Substitutions in a minibinder against a Venturia RNase III domain-containing protein

The target is an RNase III domain-containing protein from Venturia, possibly a single domain of it, with the sequence MDSRANAKIAQAEAAIDYIFQDANIIWEALQAPGSNVVRSGARQIPNGNKHLAVVGDAVLKLLVNVENYEQGLTRGEGNRRLQAIEGNSNFVRIANLHGFDKFINANPGHCGELGARTLADTVEAIIGAVYLDGGLDAVPDVLATLGLV

The starting minibinder has the sequence DESARELRELAARLSDDDDSPEHRALRFALAYARSQGINISGRFADVVARHFDYLEAQGFDLDEFSNEDLAEFGVDLLERYERVRRRRRRRR

Predicted complex (target, then binder):
Amino acid sequence: MDSRANAKIAQAEAAIDYIFQDANIIWEALQAPGSNVVRSGARQIPNGNKHLAVVGDAVLKLLVNVENYEQGLTRGEGNRRLQAIEGNSNFVRIANLHGFDKFINANPGHCGELGARTLADTVEAIIGAVYLDGGLDAVPDVLATLGLV
Amino acid sequence: DESARELRELAARLSDDDDSPEHRALRFALAYARSQGINISGRFADVVARHFDYLEAQGFDLDEFSNEDLAEFGVDLLERYERVRRRRRRRR
Repeated sequence: MDSRANAKIAQAEAAIDYIFQDANIIWEALQAPGSNVVRSGARQIPNGNKHLAVVGDAVLKLLVNVENYEQGLTRGEGNRRLQAIEGNSNFVRIANLHGFDKFINANPGHCGELGARTLADTVEAIIGAVYLDGGLDAVPDVLATLGLV
Repeated sequence: DESARELRELAARLSDDDDSPEHRALRFALAYARSQGINISGRFADVVARHFDYLEAQGFDLDEFSNEDLAEFGVDLLERYERVRRRRRRRR
């Protein structure tokens, strides 16, 4: 891992207050679609972080739904809370709050702001990476640090 | 706090030697881990290295860090790194 990749990984770890056992997992999570990175460790990642984002989406839904159940929310109340948490505008707000643009690895020729989808996918990809690296018990503190819950 | 006092005592006992700031931070963290009975993964050196790469990217002059600063930095990384292992044991 070169020094630029290392710096981005460490910055992401500082933002979420979590240090990865396997740096390849977080490096994959930081890859915007169209980045020049097509492999992280043994994994091929031709679509950047999109597969990790799918994992993160499932993990977030699970944890929020468990919390909704434990708090006694109705199905309707719980669904509305979940939709508010996982809305693209909320993910973009969270990404901007924590400076994700500074550690997302995008196409070297990219100029200007990262798109809302890239920011939102990276929030979910990081959640997925934390789950795969640290297990389900590691995720709640990261969600709290990000301000999602 | 007891951990902060231990770090200051450790830093005071270690000389400013030929080691880079990165290697000194790692040595301080490993000495602290030994005092606490913490087994360290071989990957922890990589954690220290990438966080020093981050400090350099931010423009910090690492040679200006005192041994006390390096000890605090190294042990903070260790504590955050070990948090994952403690959670996995409890989750069982």

All structures and outcomes described here come from model predictions rather than from experiments.

The first mutant combines R43L, R50K and Y54R in helix 3 of the binder and is a far poorer predicted binder than the starting sequence. In the parent, R43 hydrogen-bonds to the backbone of target Q21, and Y54 rests against target A7, A10 and Q11. R50 lies along target N6, I9 and A10, forms a salt bridge with E13 and hydrogen-bonds to the F20 backbone. The mutant cannot be placed reliably on the target, so its contacts are unknown, but lysine would offer fewer hydrogen-bond donors than arginine.

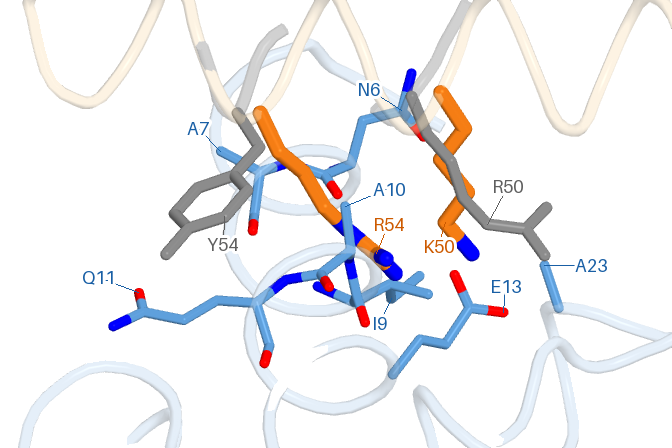
R50K and Y54R, overlaid on the parent's pose, with old side chains in gray, new ones in orange and target residues, including A10 and E13, in blue. These views use one predicted model apiece and draw its polar contacts as dashes; the text follows the consensus of the predictions, so the two can differ.

Pairing R43K with R50W gives a large predicted loss, again with no dependable binding mode. Lysine keeps the charge at position 43, whereas tryptophan at 50 is bulky and neutral and cannot form the salt bridge to target E13.

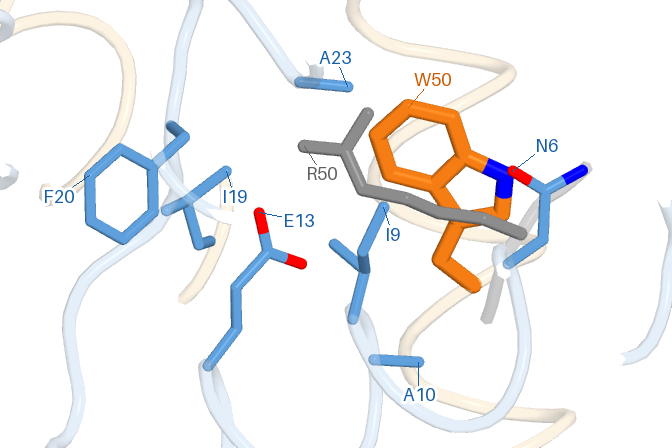
R50W near target I9, E13 and F20.

The mutant carrying R43Q, V47F and R80W is far inferior by the score. Q43 leans on target Q21 without the former hydrogen bond, and F47 meets target I19 as valine did. In helix 4, W80 trades a salt bridge with target D17 for a hydrogen bond and spreads over target E13, A14 and I19. Although binder V84 and R87 gain contacts, R50 and H51 lose their hydrogen bonds to target F20 and E13, and Y54 leaves target A10. The two added aromatic groups may push helix 3 out of position.

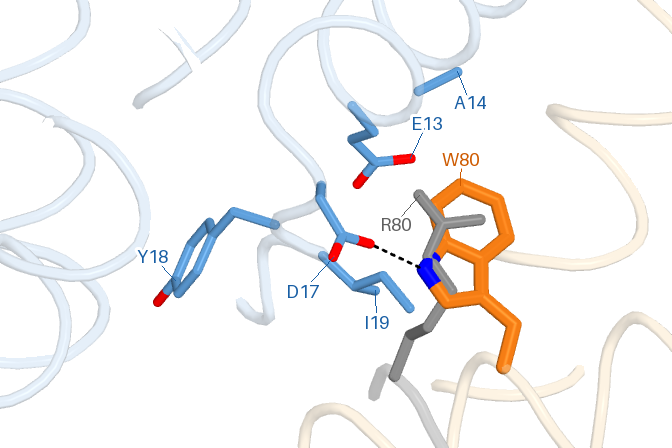
R80W beside target E13, A14, D17 and I19.

R83K and V84S, adjacent in helix 4, together yield a predicted gain, and this mutant becomes the parent sequence. K83 keeps the salt bridge to target D17 but not the hydrogen bond to its backbone. Where valine touched target Y18 and Q21, serine sits against Y18 and I19 and hydrogen-bonds to the I19 backbone. A small hydroxyl side chain plausibly suits the exposed main chain of this target loop, although the two substitutions are not separated.

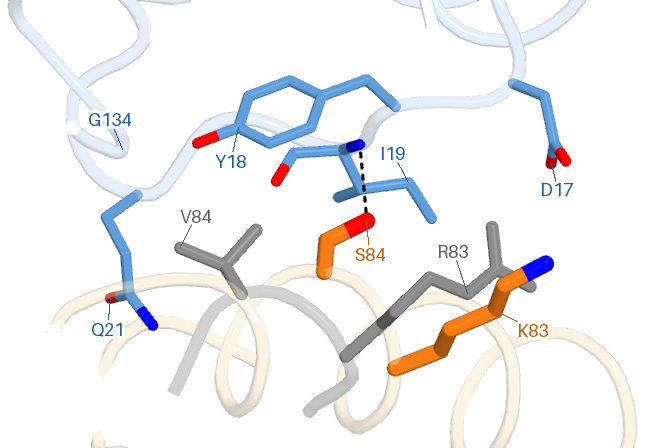
V84S and R83K against target D17, Y18 and I19.

With V47L and K83I, the design is a much poorer predicted binder. L47 still meets target I19, but isoleucine at 83 gives up the salt bridge to target D17 and finds no lasting partner. Binder R91 picks up target G135, while Y81 loses its packing on target I19 and S84 its packing on Y18 and I19. Either the longer leucine or the missing charge could loosen helix 4 from the loop.

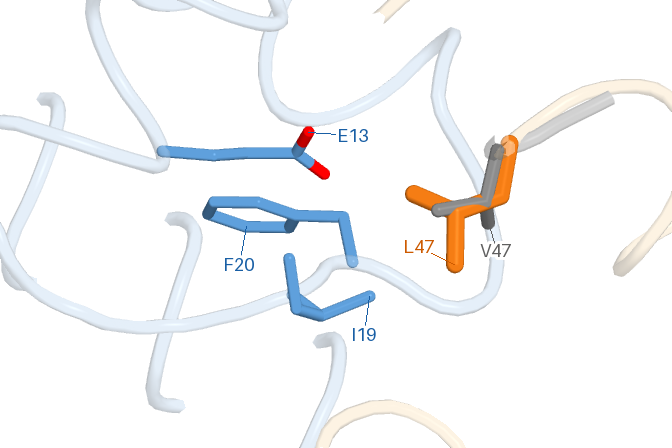
V47L near target I19 and F20.

Introducing R50H and Y54H produces a large predicted loss, and the complex has no well-defined arrangement. Histidine is shorter than arginine and mostly uncharged, so at 50 it is unlikely to bridge target E13 and F20. At 54 it brings a more polar ring to target A7 and A10.

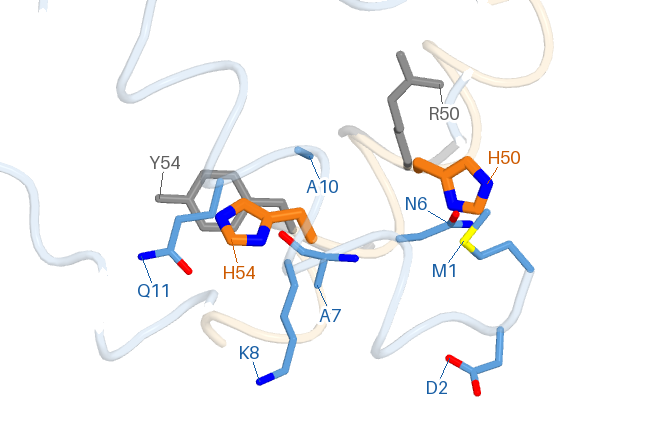
R50H and Y54H, overlaid on the parent's pose, near target N6, A7, A10 and Q11.

The combination of F28R, Y54L and D69E is inferior by the score. L54 retains target A10 and Q11 but lacks the tyrosine's contact with A7. Binder positions 28, in helix 2, and 69, in helix 4, have no persistent target contact before or after. The loss could stem from the reduced packing or from an effect on the binder's own fold.

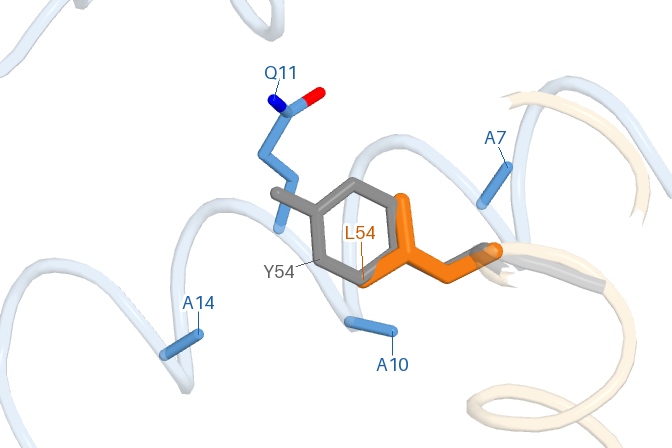
Y54L facing target A7, A10 and Q11.

L77V with S84N makes a far poorer predicted binder. Position 77 of helix 4 only grazes target I19 as either residue. N84 keeps target Y18 but loses both the packing and the backbone hydrogen bond at I19, suggesting that its larger amide does not fit where the serine hydroxyl does.

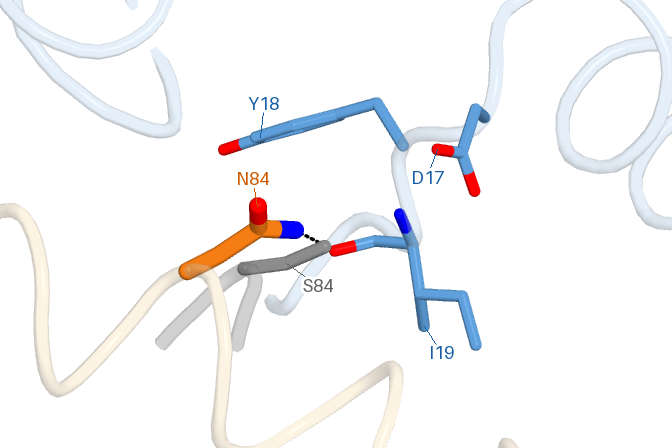
S84N beside target Y18 and I19.

A large predicted loss follows from R50W, R85E and R87S, which leave no trustworthy model of the complex. In the parent, R85 only brushes target Q21, but R87 hydrogen-bonds to the target D17 backbone, rests on A138 and forms a salt bridge with D141. The mutant thus removes the cationic partners of both target E13 and D141 and adds an acid, probably a poor match for this acidic surface.

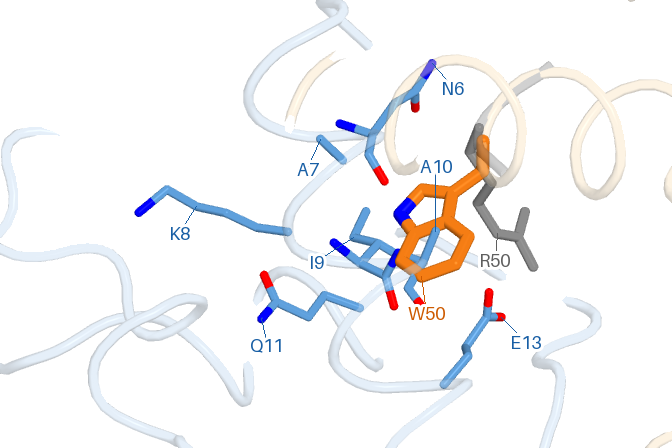
R50W, overlaid on the parent's pose, near target I9, A10 and E13.

The mutant bearing A31E and Y54L is superior by the score and replaces the parent sequence. Here L54 covers target A7, A10 and Q11, just as tyrosine did, and an aliphatic side chain is a reasonable match for the two alanine methyl groups. Position 31, in helix 2, makes no lasting target contact as either residue. Since Y54L also appears in an inferior mutant, its companions evidently matter, and the contacts alone do not explain the gain.

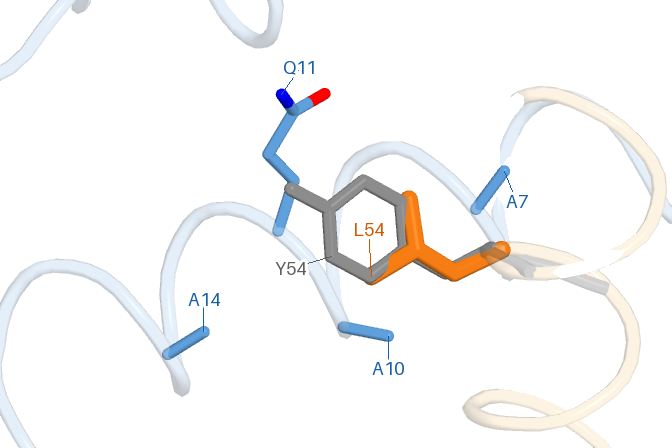
Y54L against target A7, A10 and Q11.

L54I together with Y81R is far inferior by the score, and no reliable pose emerges. The parent's Y81, in helix 4, lies on target I19 and Q21 and hydrogen-bonds to the latter. Arginine would replace that ring with a flexible, charged chain, while β-branched isoleucine may fit target A7 and A10 less well than leucine.

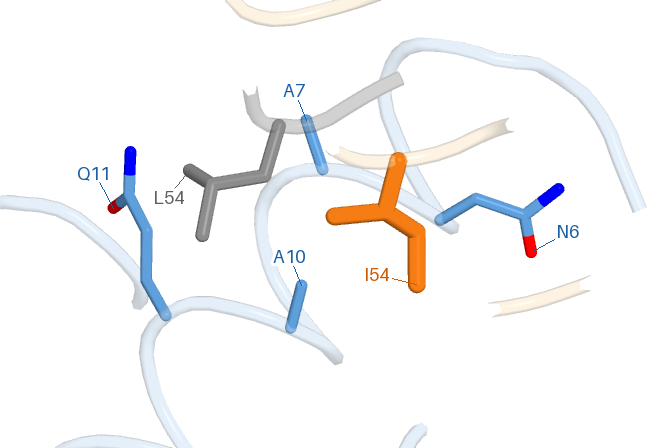
L54I near target A7, A10 and Q11.

For H51F with S84P, the result is a large predicted loss, with the binder's placement left uncertain. In the parent, H51 touches target A10 and hydrogen-bonds to E13, a bond that phenylalanine cannot make. Proline lacks the hydroxyl that S84 offers to the target I19 backbone and may also kink helix 4.

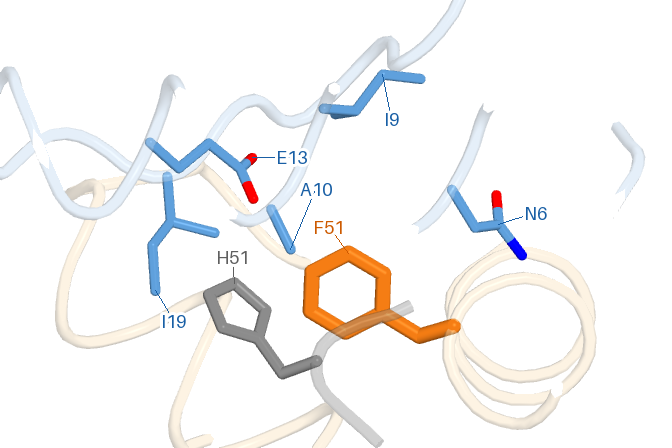
H51F, overlaid on the parent's pose, near target A10 and E13.

E9A, R43P and F52L together give a better predicted binder, which is carried forward as the parent sequence. R43 by now only skims target Q21, whereas P43 rests against it, and proline is often well accommodated near the start of a helix, as here. Binder positions 9, in helix 1, and 52, in helix 3, have no regular target contact before or after. Binder R85 loses contact with target Q21 and R88 with target D133, so the gain may owe as much to the binder's fold as to the new packing.

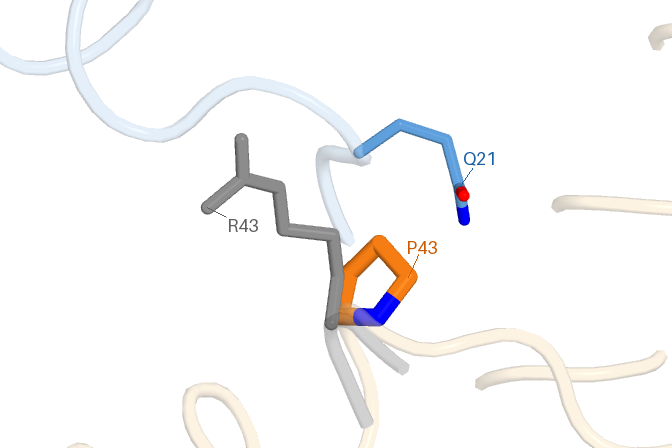
R43P beside target Q21.

E72A with R87K leaves the score essentially unchanged, and the parent is retained. Position 72 of helix 4 does not engage the target as either residue. K87 preserves the packing on target A138 and D141 and the salt bridge to D141, losing only the hydrogen bond to the D17 backbone. A long cationic side chain therefore seems to matter more here than that bond.

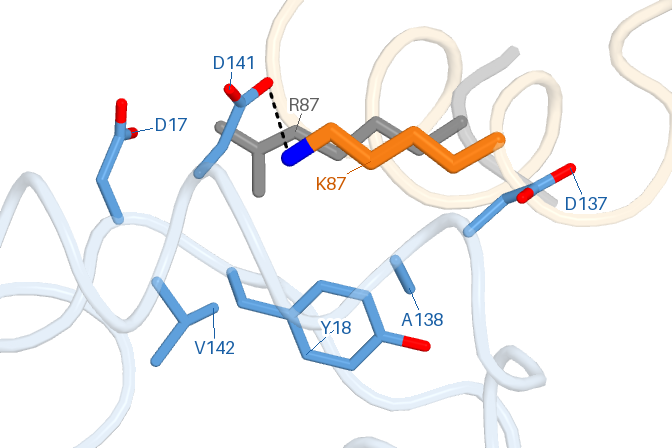
R87K near target D17, A138 and D141.

The mutant with L54A, S84D and R87M is a much poorer predicted binder. A54 reaches only target A7, abandoning A10 and Q11. D84 keeps target Y18 and the hydrogen bond to the I19 backbone, but loses its packing on I19 and adds negative charge near an acidic region. M87 touches target D137 in place of D17, A138 and D141, and the salt bridge is gone. New contacts from binder D53 to target A7 and from R88 to target D133 apparently do not compensate.

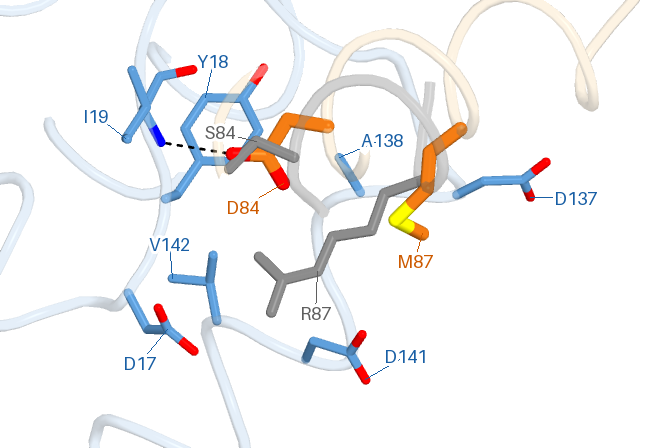
R87M and S84D near target Y18, I19, D137 and D141.

Combining S41T with V47M brings a large predicted loss. Position 41, in the loop before helix 3, gives up a marginal contact with target Q21. M47 still touches target I19, but binder Y81 no longer does, as also happens in the V47L mutant. A side chain larger than valine may crowd the space around target I19.

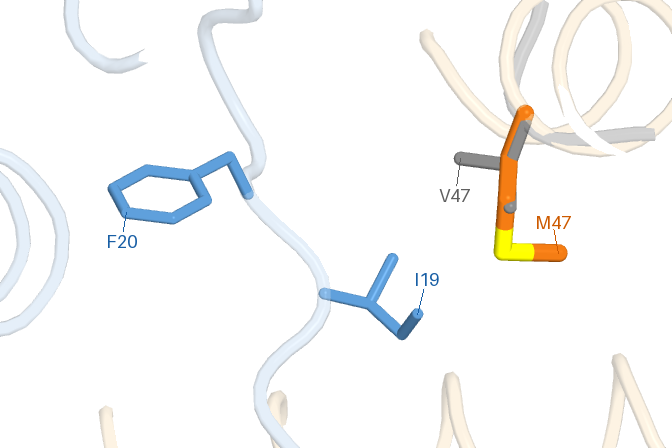
V47M beside target I19 and F20.

R50A, L54I and L77V make the design far inferior by the score, with no convincing placement on the target. Alanine at 50 cannot supply the arginine's bonds to target E13 and F20, which is the likeliest cause. However, L54I also alters the packing on target A7, A10 and Q11, and L77V shortens a side chain at the edge of target I19.

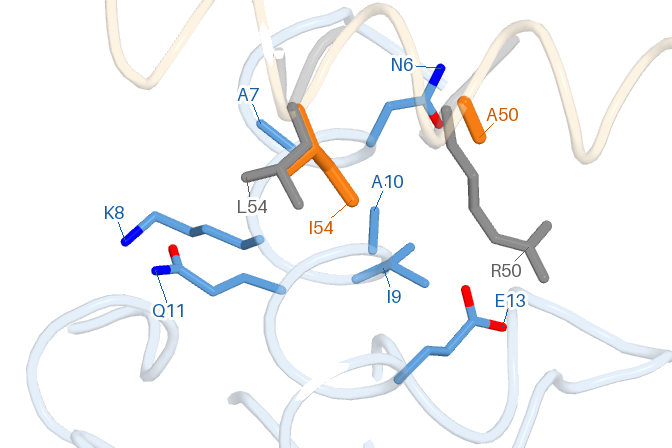
R50A and L54I, overlaid on the parent's pose, near target A7, A10 and E13.

L54A paired with R80N is a far poorer predicted binder. A54 again keeps only target A7 of the leucine's three partners. R80 is only in glancing contact with target A14 and I19 in this parent, and N80 likewise just brushes I19, so the lost packing at 54 is the more probable explanation.

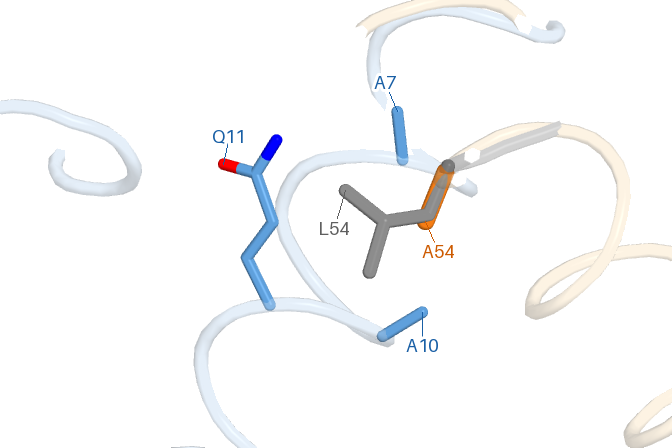
L54A facing target A7, A10 and Q11.

The best design overall carries E9A, A31E, R43P, F52L, Y54L, R83K and V84S. It is far superior to the start by the score, and its interface is predicted with confidence. Its sequence is DESARELRALAARLSDDDDSPEHRALRFALEYARSQGINISGPFADVVARHLDLLEAQGFDLDEFSNEDLAEFGVDLLERYEKSRRRRRRRR

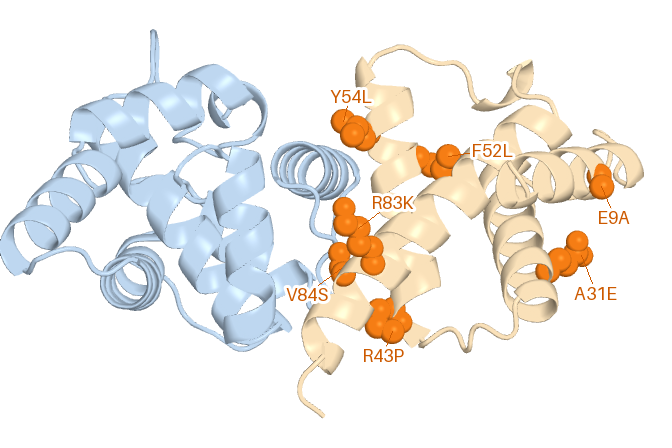
The final complex, with the target in pale blue, the binder in pale orange and side chains that differ from the start as orange spheres.

The predictions favor a binder that holds the target's N-terminal helix and the following loop with helices 3 and 4, though every inference rests on substitutions made in combination. On helix 3, they favor arginine at 50 and histidine at 51 to meet target E13; no mutant that replaces R50 has a reliable pose. Position 54 suits leucine, or tyrosine, spanning target A7, A10 and Q11. A compact valine at 47 suits target I19, and proline at 43 fits against target Q21. Binder D53, never varied, hydrogen-bonds to target N6.

On helix 4, the predictions favor tyrosine at 81 against target I19 and Q21, and serine at 84 for the I19 backbone. Basic side chains at binder positions 83, 87, 88 and 91 pair with target D17, D141, D133 and D137, respectively, and lysine serves about as well as arginine at 87. The changes that accompany predicted losses, and are best avoided, are removing the charge at 50, 83 or 87, enlarging 47, placing alanine, isoleucine, histidine or arginine at 54, and replacing S84 with asparagine, aspartate or proline.